The starting design is an 89-residue helical minibinder that lays its first two helices, and the loop between them, against small ribosomal subunit protein uS15 from Bacteria candidate phyla.

Target sequence: MLSKRKKDNLIKKYAQKKGDTGSPEVQAAILTAEIDELAKHLKNHRKDFSSRNGLLAKVVKRRKLLAYLANEDMERYNKITDDLKIKKMAFDGPKTSLKSDSQLDSGVDEDDMDDEDSMEEDK

Starting binder: NKEEAEEFAEKFEDKYERFFDKILDILLSNKLSDKEEEELAELNYELFQLVEKVMDINFDDYGYDDEAELLDAFEEFEKIIEKIEEILQ

The two are predicted to dock like this:
């Protein structure tokens, strides 16, 4: 899908060290460029459903790579998502610590309001 | 008849195109859990397979077996759409 030159430029730009062709950042950058090319293709080929399925698979693959990266190194995750202009994953709730128990969450009073869909309609 | 079946198949494909756009927008928003995302991706692949079956129908040689396949595909498509809509709300 991508030219060798474009792929090599993305590898060079996002490599975490020299010779890096497989880091999450490099893979995400390549997938993002491929997603963009497929999206452009599909604007003129709307019933190419095989390519549509391929596009969605690449979006899912990229998200899984970024989720892995966020678990390994949140700073690298934040940098690459900012660079690629990808919406960050929802790390909902108080991000006090994953190792905190529910008491630190203070969640009893806030949990009453979390995803109970109805409240916004009231006023 | 053949003309009604072709029109129905085109509406089937058009409906998939619109739902794909909604699926893609939701995935790009990153608002789903990992489990919901995986389920949505699987459901989309199922929709795609149904649409491929419909695209393979030869309407120049349309018969009773083709009509049954089209109706079966549409019924399953609607069930999958309902599951997707539950995820997307």

The binder's F20, I23, L27 and L28 cover a nonpolar patch formed by the target's L55, L56 and V59, while its Y16, F48, V51 and M55 gather around target F49. Acidic binder side chains pair with the target's R46, K47, R52 and R63.

All structures here are predictions, and every binding outcome comes from scoring them rather than from measurement. Each variant is compared with the parent sequence, meaning the best design so far.

## Y16L in helix 1

The binder's Y16 rests against target F49. Swapping it for leucine sends computed binding down. The variant has no reliably predicted placement, so its contacts are unknown, but a smaller aliphatic side chain may be a poor substitute for contact between two aromatic rings.

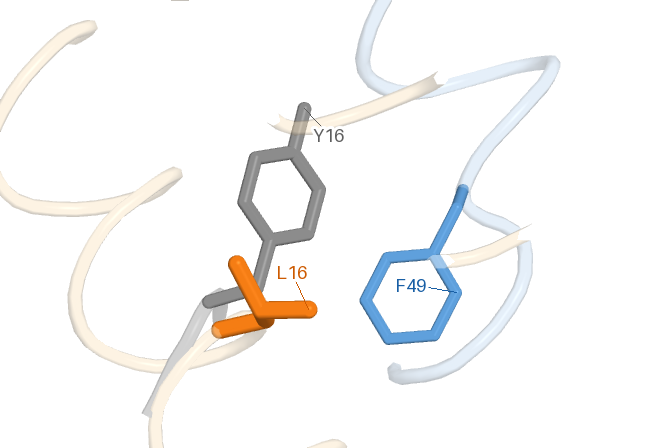
Y16L beside target F49, with the old side chain in gray, the new one in orange and the target residue in blue. Dashes in these pictures mark polar contacts in a single prediction; the text counts only contacts that most of the models share.

## L28D in helix 1

L28D puts a carboxylate where the binder's leucine meets target V59. The variant is inferior by the score, and its position on the target is uncertain. Aspartate probably pays to shed water here without finding a partner in the valine.

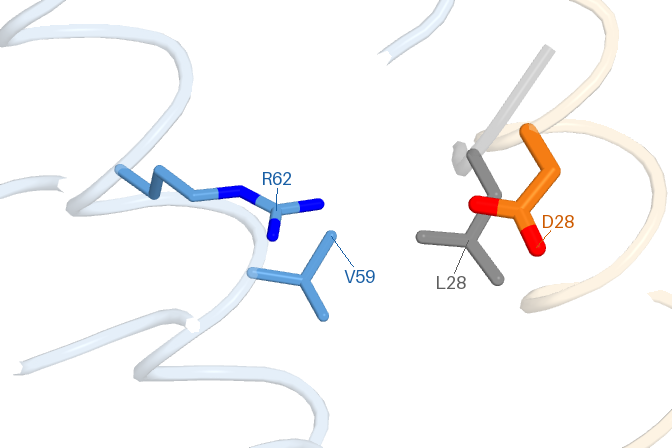
L28D overlaid on the parent's pose, with target V59 and R62.

## L32D in the loop

The binder's L32 hydrogen-bonds to target R63 through its backbone. With aspartate in its place, computed binding falls and no dependable pose emerges. Aspartate has the same backbone atoms, so that contact alone does not explain the result.

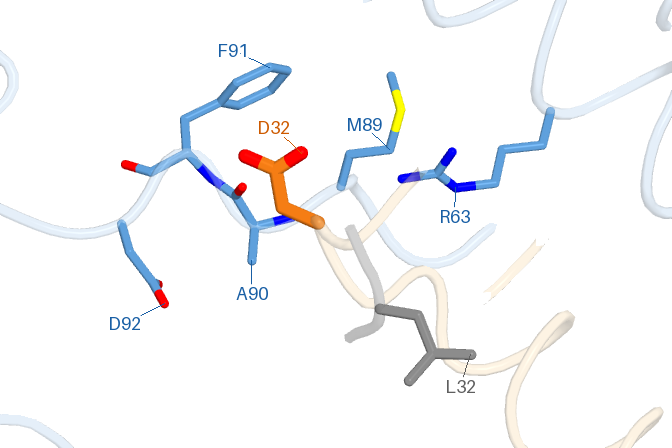
L32D overlaid on the parent's pose, near target R63, M89 and F91.

## E13D in helix 1

E13D shortens a binder side chain that forms a salt bridge with target K47 and leans on F49. Computed binding goes down, and the docking is unresolved. Since the charge is unchanged, glutamate's extra methylene probably matters for reaching both partners.

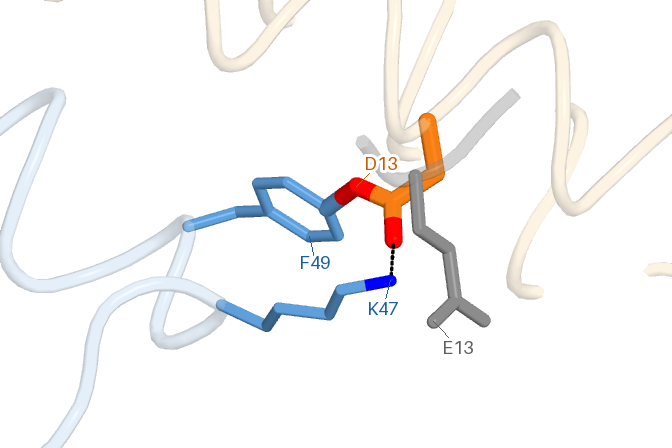
E13D with target K47 and F49.

## L24I in helix 1

The binder's L24, which only grazes target L55 and V59, becomes its isomer isoleucine. By the score this variant is inferior, and it cannot be placed with confidence. Such light contacts offer little explanation, though branching nearer the backbone may fit this helix position less well.

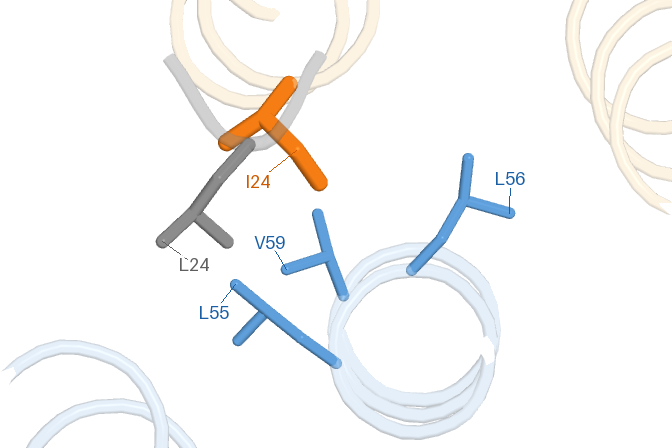
L24I among target L55, L56 and V59.

## L27W in helix 1

L27W brings a large indole ring to a binder position that sits against target L56. Computed binding drops, leaving no trustworthy model of the complex. Tryptophan may simply be too bulky for the space between the helices.

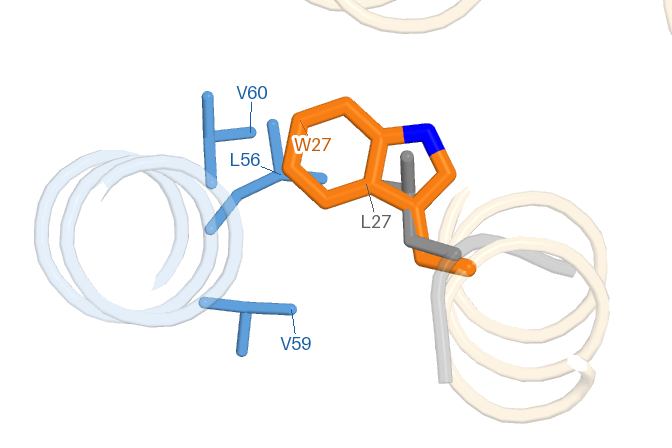
L27W overlaid on the parent's pose, with target L56, V59 and V60.

## A41L in helix 2

The binder's small A41 scarcely reaches target L56 and V60. When it becomes leucine, computed binding goes up sharply, and A41L joins the parent sequence.

L41 nestles against both residues, probably filling a gap over the nonpolar patch. Elsewhere, binder L24 gains packing with target L56, L27 with target V60, and N30 with target R63. The binder gives up D21's salt bridge to target R46, N30's hydrogen bond to target R63 and Y45's contact with target N53, a trade that seems to favor closer nonpolar packing.

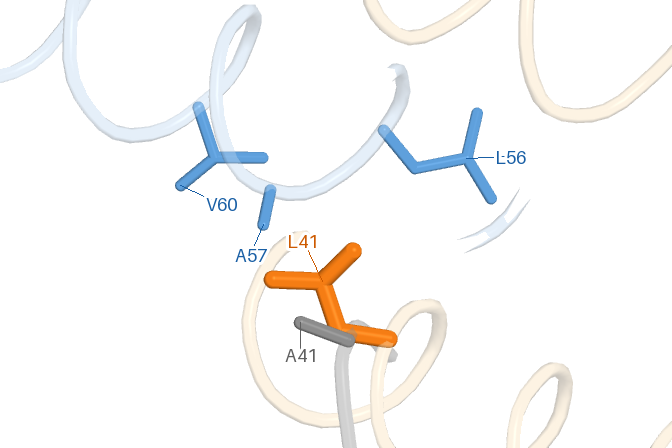
A41L with target L56, A57 and V60.

## D21N in helix 1

The binder's D21 now only brushes target R52, and D21N removes its charge while keeping its size. The variant is superior by the score, so the swap is carried forward.

N21 has no lasting contact with the target, but binder Y16 now lies against target R52. The benefit looks indirect: removing a nearby charge may let the arginine settle against the tyrosine ring.

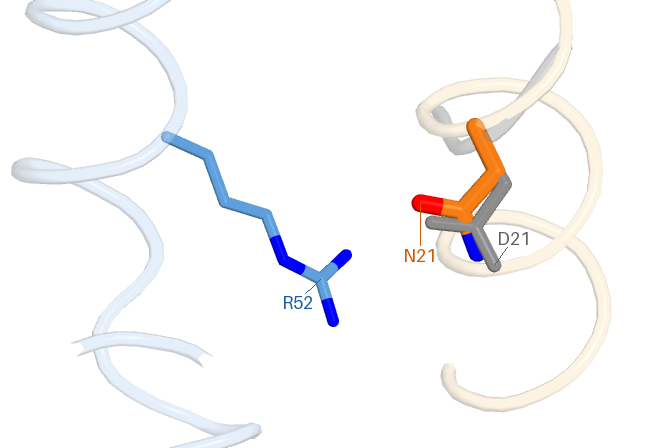
D21N near target R52.

## E86K in helix 3

E86K reverses a charge at a binder position with no regular target contact. Computed binding holds about level, and the parent sequence stays. The lysine finds no partner either, which likely explains the indifference.

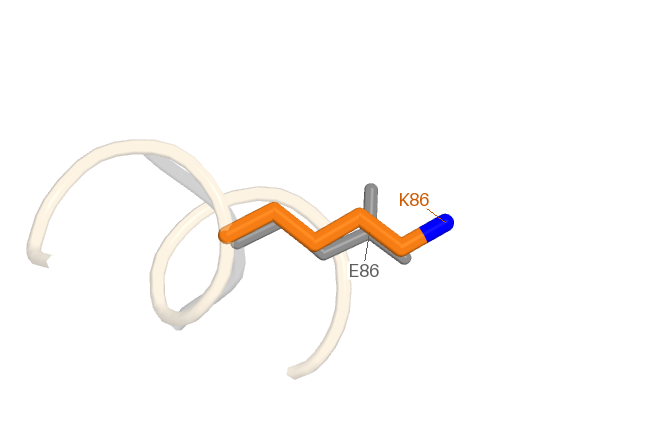
E86K, with no target residue close enough to draw.

## E75R in helix 3

The binder's E75, also without a steady partner on the target, becomes arginine. The score is much the same, and the swap is not kept. R75 likewise stays out of the interface, so its charge appears to matter little.

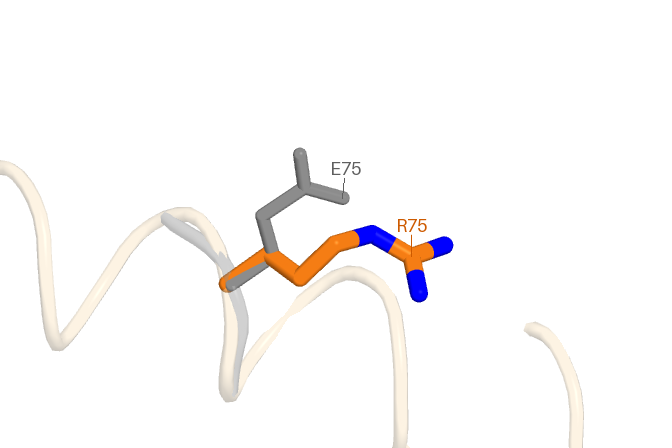
E75R with the parent overlaid on the new pose and no target residue in range.

## L24A in helix 1

In the current parent sequence, L24 presses against target L55 and L56. Trimming it to alanine makes computed binding fall steeply, with no clear pose. A methyl group probably leaves a hollow, and the earlier isoleucine result suggests that leucine's shape counts as well as its size.

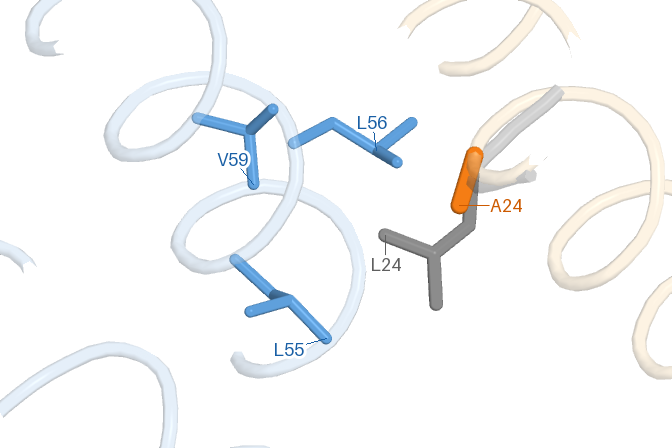
L24A overlaid on the parent's pose, with target L55, L56 and V59.

## N30E in the loop

N30E replaces a binder asparagine that touches target R63 and M89 and hydrogen-bonds to the backbone of target K87. The variant is far inferior by the score, and its placement is unreliable. Glutamate is longer and cannot donate a side-chain hydrogen bond, so it may lose the backbone link despite the positive charges nearby.

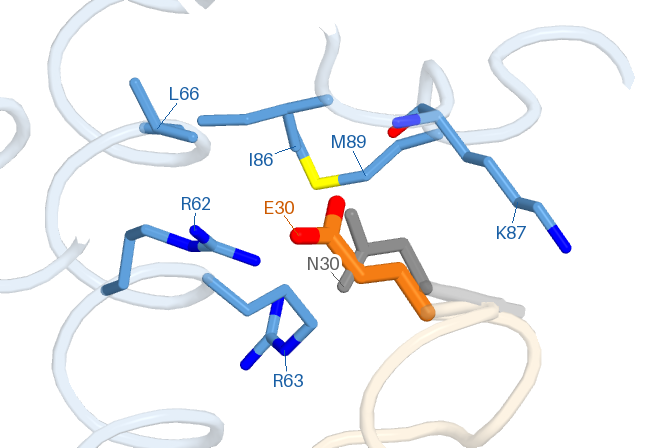
N30E overlaid on the parent's pose, near target R63, K87 and M89.

## N44P in helix 2

The binder's N44 hydrogen-bonds to target N53 and contacts L56. With proline there, computed binding plunges and the complex is poorly defined. Proline lacks both the side-chain amide and the backbone NH that a helix relies on, so it probably costs a contact and distorts helix 2.

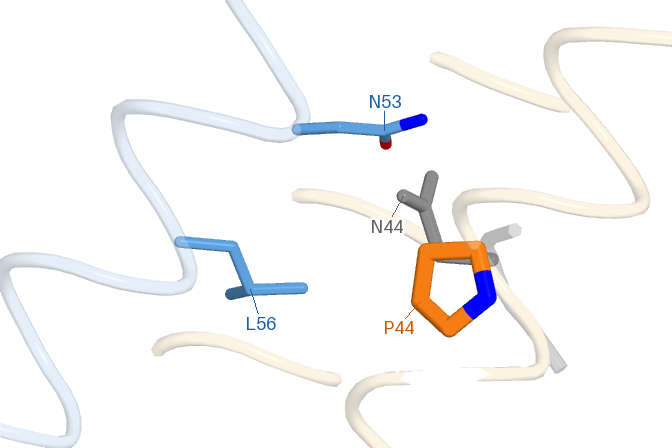
N44P with target N53 and L56.

## D14E in helix 1

D14E lengthens an acidic binder residue that now makes only glancing contact with target R46. Computed binding is essentially unchanged, and the parent sequence keeps aspartate. E14 forms no persistent contact, suggesting that this edge position contributes little.

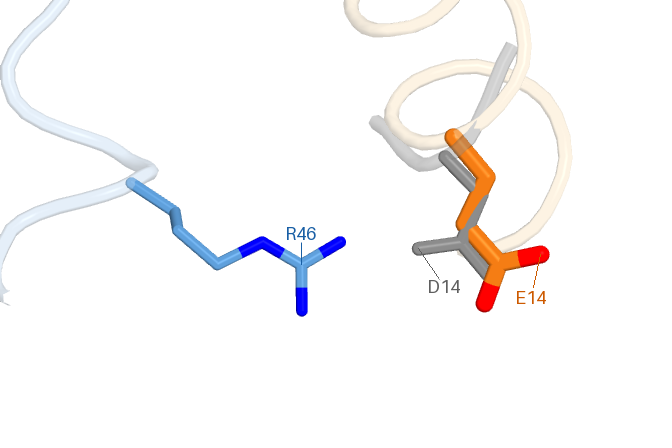
D14E near target R46.

## V51Q in helix 2

The binder's V51, one of the residues around target F49, becomes glutamine. Computed binding rises, and V51Q enters the parent sequence.

Q51 still lies against F49, while a salt bridge from binder E38 to target K64 disappears, so the contacts do not account for the gain. Glutamine generally suits a helix better than valine does, which may contribute.

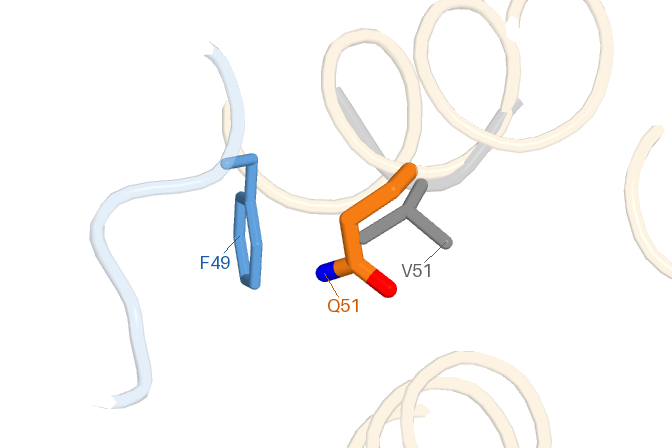
V51Q beside target F49, with the parent overlaid on the new pose.

## N30S in the loop

The binder's N30 still touches target R63 and bonds to the backbone of target K87. Swapping it for serine gives a variant that is far inferior by the score and has no convincing pose. Serine can donate a hydrogen bond but may fall short of the partner. Together with N30E, this points to a need for asparagine's particular reach and amide group.

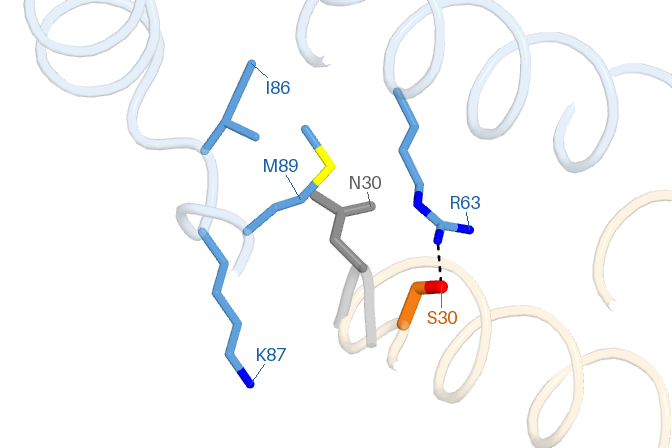
N30S with target R63, I86, K87 and M89.

## E39K in helix 2

E39K flips the charge of a binder residue that does not consistently engage the target. Computed binding hardly moves, and the swap is left behind. K39 makes no stable contact either, so even an interface helix seems to have tolerant positions.

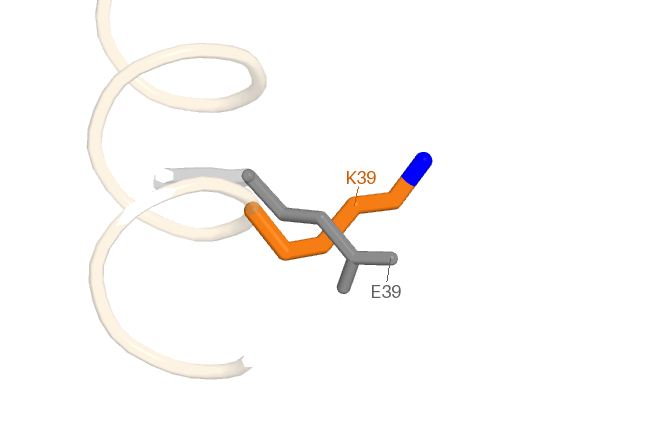
E39K, with no target residue near enough to show.

## E17I in helix 1

The binder's E17 lies along target R52, and E17I makes it nonpolar. Computed binding goes down.

I17 touches target R46, F49 and R52 in a shifted pose. Binder D14 gains a salt bridge to target R46, and binder F48 picks up target S50 and N53, but binder Y16 loses target R52. That loss, or having a hydrocarbon in place of an acid beside two arginines, may outweigh the added contacts.

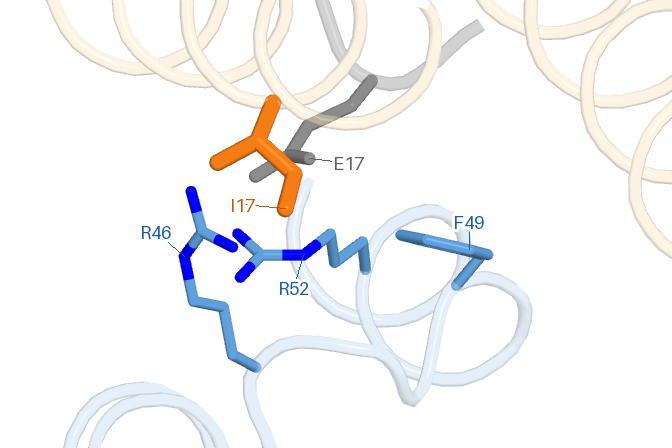
E17I with target R46, F49 and R52.

## L41R in helix 2

L41R places a long, charged side chain where the binder's leucine covers target L56 and V60. By the score, the result is far inferior.

The binder moves, with R41 meeting target A57 and V60 and no longer L56. Binder F48 gains target N53, while binder N30 loses its packing with target R63. The site appears to favor a medium-sized nonpolar residue, with alanine too small and arginine too long and polar.

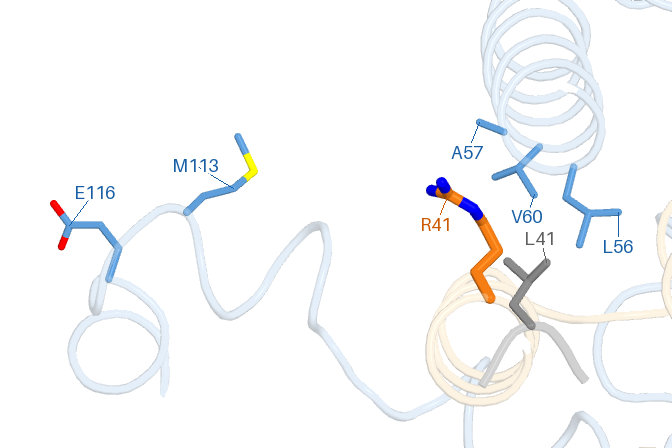
L41R near target L56, A57 and V60.

## The resulting design

The best design combines A41L, D21N and V51Q. It is far superior to the start by the score, and its interface is predicted with confidence.

Final binder: NKEEAEEFAEKFEDKYERFFNKILDILLSNKLSDKEEEELLELNYELFQLQEKVMDINFDDYGYDDEAELLDAFEEFEKIIEKIEEILQ

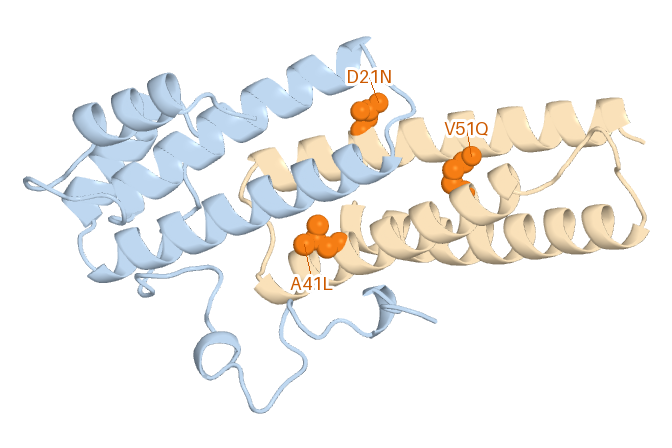
The final complex, with the target in pale blue, the binder in pale orange and the changed side chains as orange spheres.

## What uS15 wants from a binder

The predictions favor a closely fitted nonpolar surface over the target's L55, L56, V59 and V60. Leucines at binder positions 24, 27, 28 and 41 supply it alongside F20 and I23, and filling position 41 gives the largest computed gain. Around target F49, they favor an aromatic Y16 and a full-length E13 that also reaches target K47, with glutamine preferred to valine at binder position 51.

Polar contacts frame this core in the models. Binder N30 links to the backbone of target K87, binder N44 bonds to target N53, and binder D34 and E37 pair with target R63. Near target R52, the preferred binder residues are glutamate at 17 and neutral asparagine at 21.

The predictions argue against adding charge to the leucine patch, changing the size or branching of its leucines, putting proline into helix 2, or disturbing loop residues N30 and L32. Charge reversals at binder positions 39, 75 and 86 leave computed binding about where it is.